The target, ribosome hibernation promoting factor from Cellvibrionales: MQINITGHHVEITDAIRDAVNAKMEKIQQQFPDVASIHVIATVEKHEQIAEASTHYLGQDVSAKAKAGDLYQAINEMTSKLTSLMKRQKEKVKSHSHEKPLAVEEIATETEIEIEQD

The starting design, a 74-residue minibinder: DEEEELEEELRILEEMLANMIRQFFYFLREYEEEFRRGGGDEDLIEDFFRFIRFHRKNFRNIRRRIRRIERRLQ

Structure prediction before any mutation:
């Protein structure tokens, strides 16, 4: 899994990178299919923001949190991202069980009808 | 285990505190320059007090979390 970190008004120090990596390792353990996550850390005079975005199981997923410090913002963002990815995993799992046979049925019917025309 | 997780959290929080201190002084220098250029505009003064209050609260909170972890590791 590849993690790209961008800073806005904040240098991406080893501490920020370590904090992000520690949280994203836990996400990788729960969602091993994730190829990459882009994290944006923003520090302003009156707010600290962490945002993450990824593409997971056919869907773009993003989460954002504001807090009094960047570590807390990263923690809260990670919790939100985890919840969204769990929902996407369950959504895809539901569709997996729905019908692989639907594609097979369509192909069979199409073959027969095309030849009659 | 729990002890290893607490030690990792402590290290990260101490580095985050150092980063917050650097950020605080960076913004403080910006306020200092704005006050020199424009003087005591009421909006600037109010914004500066909000900035101080925001950072005082955040420093207190992160230091409290650090102390809690240190006590648990002892």
């Amino acid at each position: 899994m590849q993690i790209n970190i961008t800073g806005h008004h904040v240098e991406i120090t080893d501490a920020i990178r370590d904090a992000v990596n520690a949280k994203m390792e836990k996400i990788q353990q729960q969602f091993p299919d994730v190829a990459s996550i882009h994290v944006i850390a923003t520090v302003e005079k009156h707010e600290q923001i962490a945002e993450a975005s990824t593409h997971y199981l056919g869907q773009d997923v993003s989460a954002k949190a504001k807090a009094g410090d960047l570590y807390q913002a990263i923690n809260e963002m990670t919790s939100k991202l985890t919840s969204l990815m769990k929902r996407q995993k369950e959504k895809v799992k539901s569709h997996s069980h729905e019908k692989p046979l639907a594609v097979e049925e369509i192909a069979t019917e199409t073959e027969i009808e095309i030849e009659q025309d | 285990d729990e002890e290893e997780e607490l030690e990792e959290e402590l290290r990260i929080l101490e580095e985050m505190l150092a980063n917050m201190i650097r950020q605080f002084f960076y913004f403080l220098r910006e306020y200092e320059e704005e006050f020199r250029r424009g003087g005591g505009d009421e909006d600037l003064i109010e914004d500066f007090f909000r900035f101080i209050r925001f950072h005082r609260k955040n420093f207190r909170n992160i230091r409290r979390r650090i102390r809690r972890i240190e006590r648990r590791l002892q």

The site had a helical side, with the target's Ala15, Ile16, Ala19 and Tyr71, and a turn between strands carrying Lys45 and His46. A nearby target loop supplied Gly68 and Asp69. The binder laid two helices across this surface.

Every structure and binding outcome here was computed, and none was measured. Each candidate was made by changing binder residues in the baseline, the best design up to that point.

Against the target, L13M, D47N and R65N together made for a worse predicted binder. Leu13 and Arg65 had rested against the target's Tyr71, while Asp47 and Arg65 had hydrogen-bonded to the target's His46 and Gln72, respectively. The candidate could not be placed reliably, and no single change could be blamed.

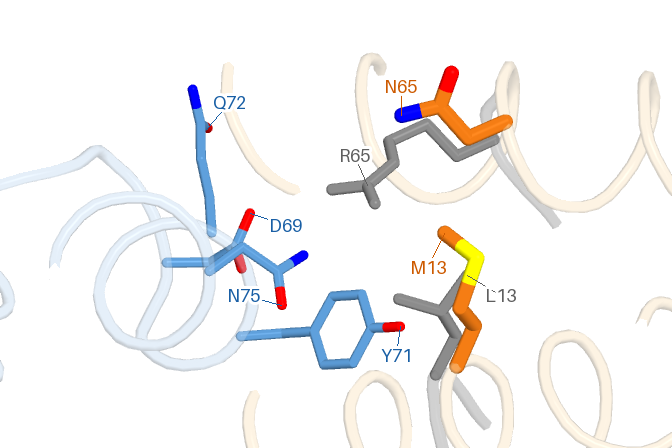
R65N and L13M near the target's Tyr71 and Gln72, with old side chains gray, new ones orange and target residues blue. Only one of the repeated predictions is pictured each time, with dashes for its possible hydrogen bonds; only those that persist from model to model count as bonds in the text.

The F54S candidate was predicted to bind about the same, so the baseline stayed. Phe54, on the binder's second helix, had spread its ring over the target's Lys45, His46, Glu47 and Gly68. Serine made no lasting contact, and the contacts did not explain why that loss cost so little.

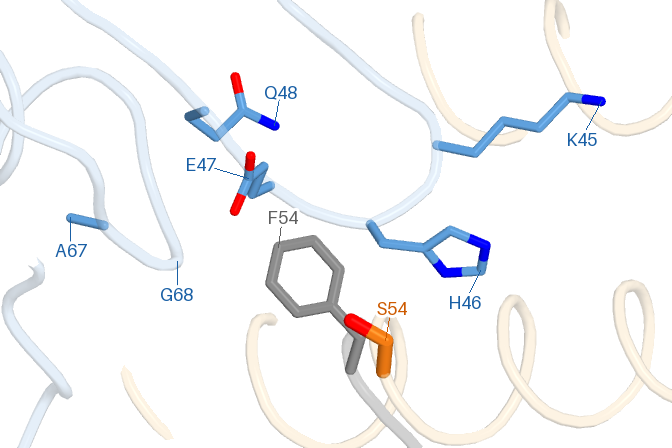
F54S beside the target's Lys45, His46, Glu47 and Gly68.

Where L13Y, E30L and F51V were made, predicted affinity fell sharply. Leu13 had touched the target's Tyr71, Phe51 had leaned on its Lys45, and Glu30 had grazed that same lysine. Added bulk, lost charge or a missing ring could each have hurt, but there was no trustworthy complex to inspect.

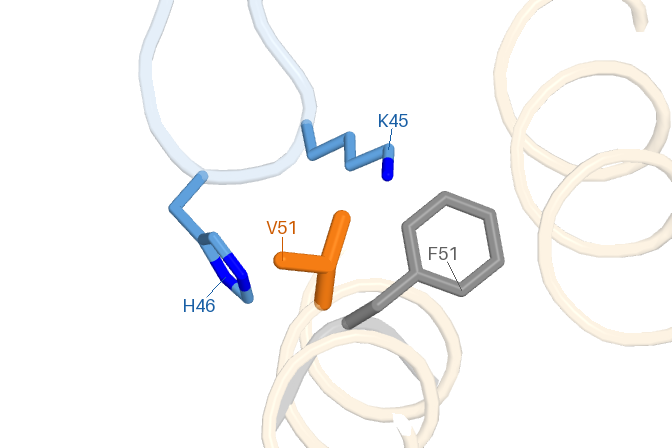
F51V by the target's Lys45 and His46, with the candidate laid onto the earlier design's pose.

Modelled binding after E9M and D47L deteriorated badly, leaving no dependable pose. Glu9 had lain against the target's Tyr71, and Asp47 had hydrogen-bonded to its His46. Both changes replaced an acid with a greasy side chain, and leucine had no polar tip to offer the histidine.

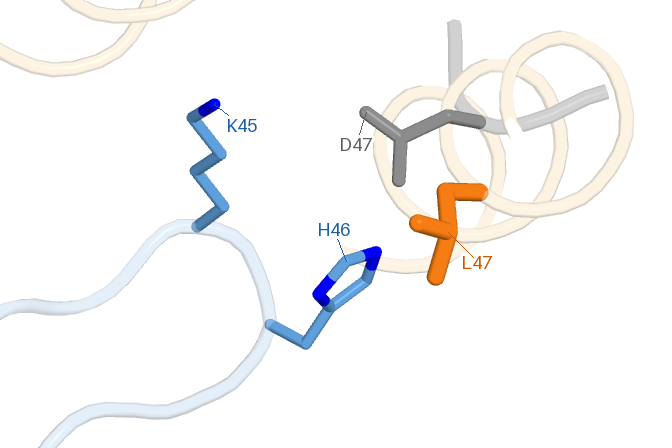
D47L beside the target's Lys45 and His46.

The N19D candidate was expected to bind more tightly, and it became the baseline. Asn19, on the binder's first helix, had only brushed the target's Thr13 and Ile16. Aspartate settled against Thr13 and hydrogen-bonded to it, plausibly because a carboxylate is a strong acceptor for a hydroxyl. Elsewhere, the binder's Met16 reached the target's Leu70, and the binder's Glu30 formed a salt bridge with the target's Lys45.

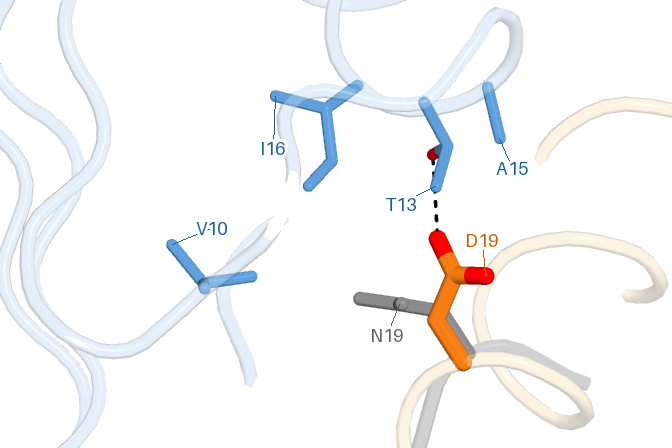
N19D among the target's Val10, Thr13, Ala15 and Ile16.

After M20V, the binder was predicted to hold on more loosely than the baseline. Methionine had reached the target's Asp69, whereas the short, branched valine found no steady partner. The binder's Asn58 and Ile62 picked up contact with Asp69, but its His55 lost a hydrogen bond to the backbone of the target's Lys45. Reach probably mattered here, as perhaps did valine's poorer fit in a helix.

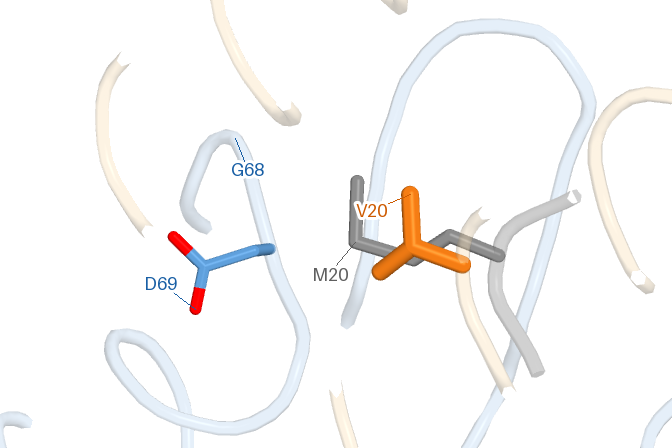
M20V opposite the target's Gly68 and Asp69.

R50K made for an essentially unchanged binder in the predictions and was not kept. Arginine had both touched and hydrogen-bonded to the target's His46. Lysine retained only the packing, which suggested that this hydrogen bond was dispensable.

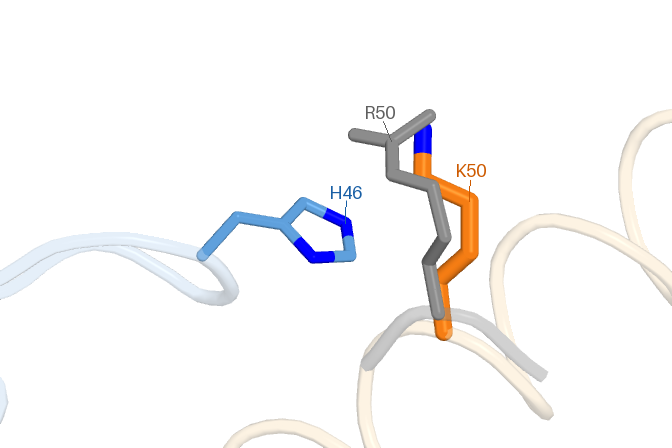
R50K next to the target's His46.

As for the E9L candidate, its computed binding was about the same. Leucine lay against the target's Tyr71 as glutamate had. The binder's Glu15 no longer sat close to the like-charged target Asp18, but the binder's Met16 lost touch with the target's Leu70. Glutamate stayed.

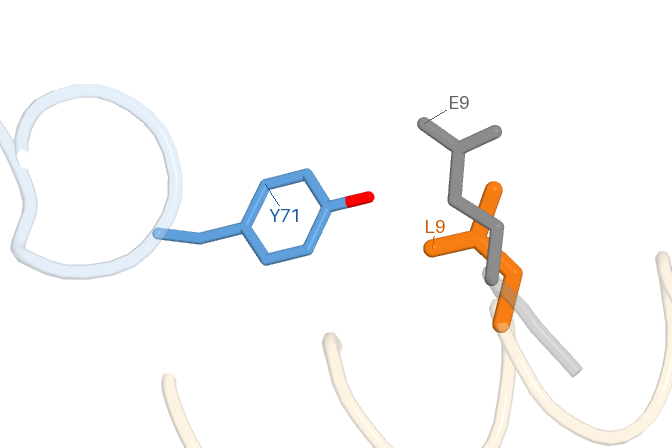
E9L next to the target's Tyr71.

Where E9M was made alone, predicted affinity was preserved, although methionine only skimmed the target's Tyr71. The change was not adopted, but its harmlessness pointed to D47L as the likelier culprit in the earlier pair, allowing for the different baseline.

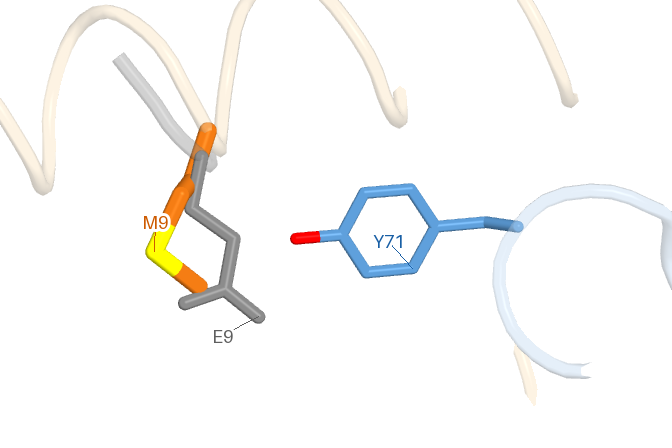
E9M beside the target's Tyr71.

Predicted binding after Q23N and I62Q improved, and both were carried forward. The shorter Asn23 still sat against the target's Val43, and Gln62 lightly touched the target's Tyr71 where isoleucine had lacked a steady contact. Packing on Tyr71 passed from the binder's Ile12 to its Arg65, and its Asp47 nestled against the target's His46. Neither change could be credited alone.

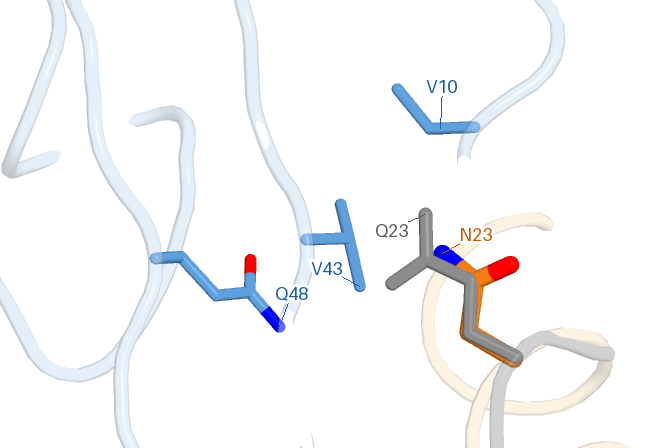
Q23N near the target's Val10, Val43 and Gln48.

The candidate with D19Y, D47I and F51L was expected to bind far more weakly than the baseline. It removed the aspartates that had hydrogen-bonded to the target's Thr13 and His46, along with the ring that had rested on its Lys45. No convincing pose emerged, and any of those losses might have contributed.

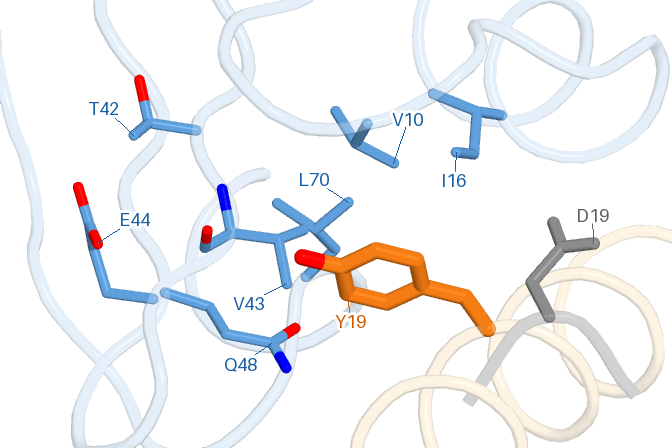
D19Y with the target's Val10, Ile16, Val43 and Leu70, the candidate laid onto the earlier design's pose.

After R50Q, the modelled binder held on about as tightly as the baseline, which remained in place. Glutamine scarcely reached the target's His46, giving up arginine's hydrogen bond and most of its packing. Together with R50K, this implied that position 50 needed neither that bond nor a positive charge.

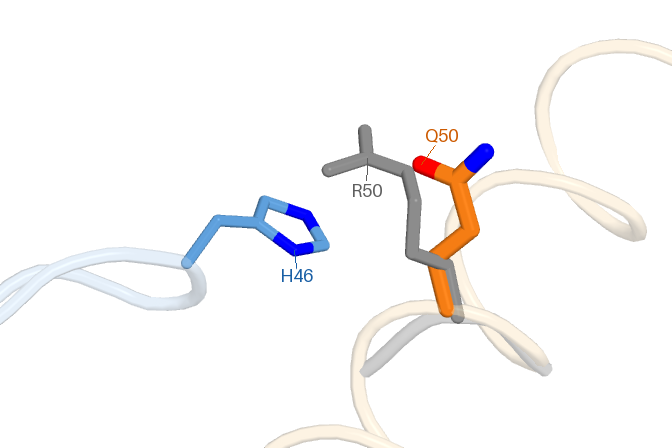
R50Q by the target's His46, with the old binder laid onto the new pose.

Against the target, N58G made for a better predicted binder and joined the baseline. Asparagine had touched the target's Gly68 and hydrogen-bonded to its backbone. Glycine only grazed Gly68 and Asp69, and the binder's Phe54 also came away from the target's Lys45. These losses did not explain the gain, and glycine usually destabilizes helices. Possibly, removing the side chain gave the target's loop more room.

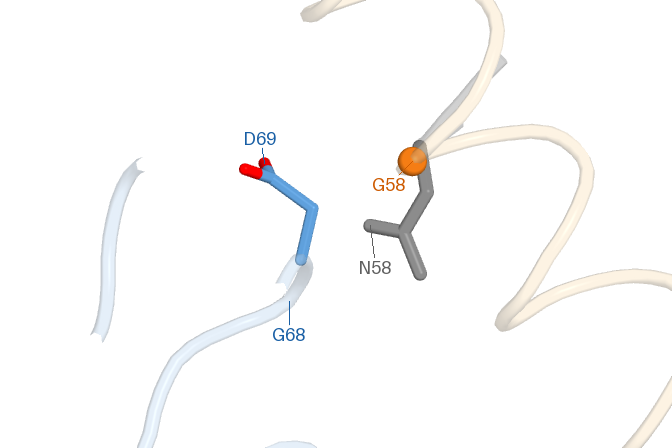
N58G opposite the target's Gly68 and Asp69.

The candidate with L13V, D19Q and M20Q was computed to bind better, and all three changes were kept. Val13 maintained the contact with the target's Tyr71. Gln19 still hydrogen-bonded to the target's Thr13 and now also to the backbone of its Glu11. Met20 had by then only brushed the target's Asp69, whereas Gln20 lay against it and hydrogen-bonded to the neighboring Gly68 backbone.

Glutamine's long arm and amide tip are well suited to exposed loop backbone. However, the binder's Glu9 and Ile12 also gained packing on the target's Tyr71, and the binder's Glu15 traded proximity to the target's Asp18 for contact with its Ala15, so the credit belonged to the set.

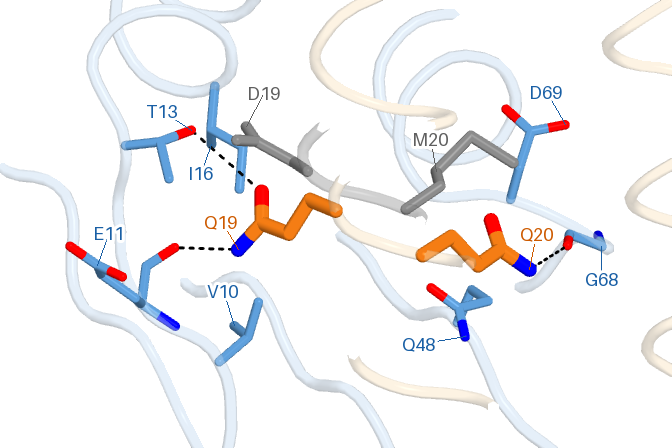
D19Q and M20Q near the target's Glu11, Thr13, Gly68 and Asp69.

With D47H, predicted affinity held level, and the baseline stood. Histidine kept a backbone hydrogen bond with the target's His46 and replaced aspartate's other bond with packing. Negative charge therefore seemed unnecessary here, though asparagine, leucine and isoleucine had each appeared in losing combinations.

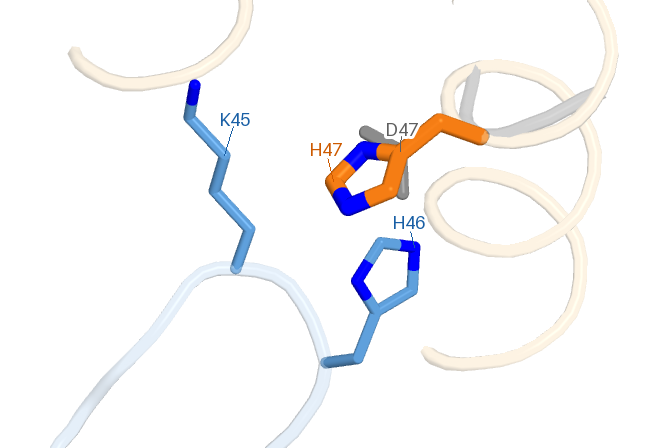
D47H beside the target's Lys45 and His46.

Computed binding after I12T and Q19K deteriorated greatly, with no reliable placement on the target. Ile12 had fitted against the target's Asp18, Ala19 and Tyr71, where threonine would offer less hydrophobic surface. Lysine replaced the amide that had bonded to the target's Glu11 and Thr13 with a charged group unable to accept hydrogen bonds. Either or both could have been responsible.

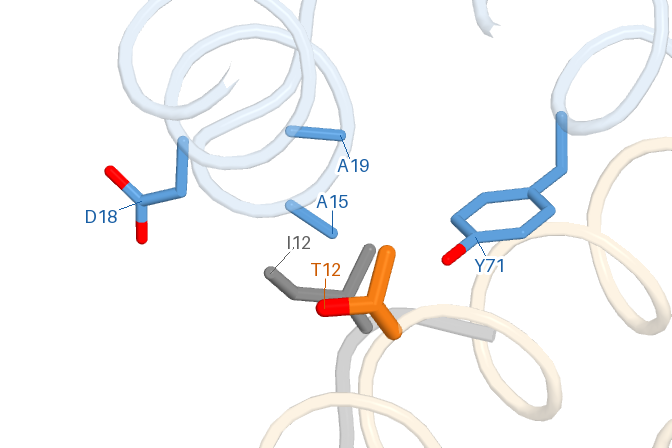
I12T among the target's Ala15, Asp18, Ala19 and Tyr71.

The R11Q candidate was expected to bind about as tightly as the baseline and was set aside. Arginine's salt bridge with the target's Asp18 vanished, and glutamine found no stable partner. The binder's Glu8 also ceased to crowd that aspartate, so reduced repulsion may have offset the lost attraction.

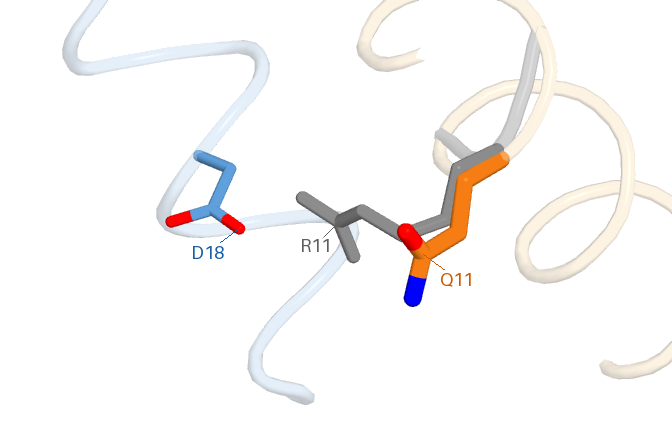
R11Q near the target's Asp18.

After F27T and Q62M, the binder's predicted grip was comparable to the baseline's, and neither was retained. Phe27 had covered the target's Val43, Glu44 and Lys45, while threonine reached only the lysine. Met62 rested on the target's Asp69 as glutamine had. The binder's Glu30 and Arg65 lost salt bridges and its His55 lost a hydrogen bond, so the contacts left the even result unexplained.

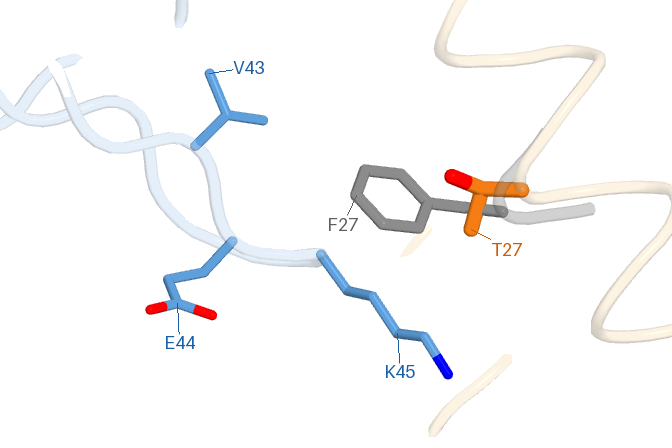
F27T alongside the target's Val43, Glu44 and Lys45.

Against the target, Q62N made for a far worse predicted binder. Asparagine still touched the target's Asp69, and the binder's Asn23 gained contact with the target's Val43, so the contacts gave no reason for the drop. Asparagine favors helices less than glutamine, methionine or isoleucine does, which might have played a part.

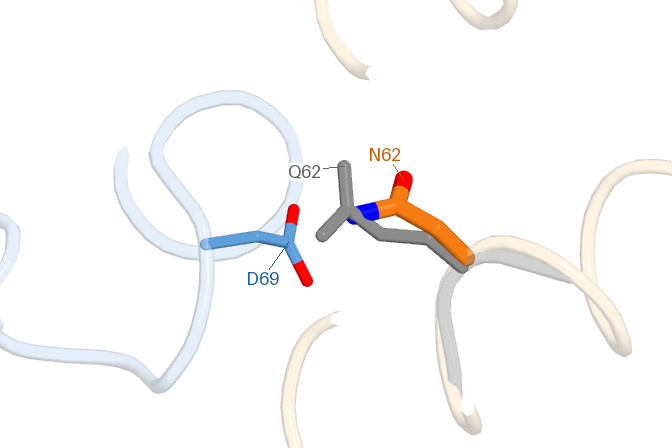
Q62N by the target's Asp69, with the old binder laid onto the new pose.

The best design carried L13V, N19Q (by way of aspartate), M20Q, Q23N, N58G and I62Q. It was predicted to bind far better than the start, with a confidently modelled interface.

Its sequence: DEEEELEEELRIVEEMLAQQIRNFFYFLREYEEEFRRGGGDEDLIEDFFRFIRFHRKGFRNQRRRIRRIERRLQ

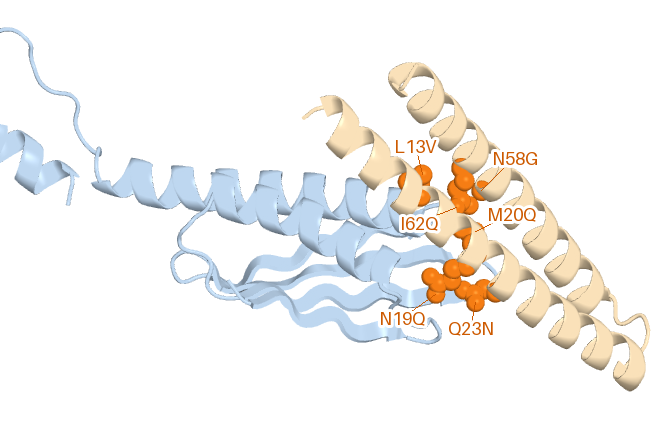
The whole final complex, with the target pale blue, the binder pale orange and side chains that differ from the start as orange spheres.

On the binder's first helix, the predictions favored a design with hydrophobic Ile12, Val13 and Met16 around the target's Tyr71, followed by hydrogen-bonding residues facing the target's loops. That meant aspartate or glutamine at 19 for the target's Thr13, and a long side chain at 20, glutamine in the best design, for its Gly68 and Asp69. On the second helix, they favored glycine at 58, accepted glutamine or, in combination, methionine at 62, and allowed aspartate or histidine at 47 against the target's His46. The binder's Phe51 and the acids Glu30 and Glu34 surrounded the target's Lys45, and the binder's Arg65 spanned the target's Asp69, Tyr71 and Gln72, though none of these was tested alone.

Binder positions 9, 11, 50 and 54 tolerated the substitutions tried. The predictions argued directly against valine at 20 and asparagine at 62. More tentatively, since the evidence came from combinations, they disfavored aliphatic residues at 47 or 51, threonine at 12, larger side chains at 13, and tyrosine or lysine at 19.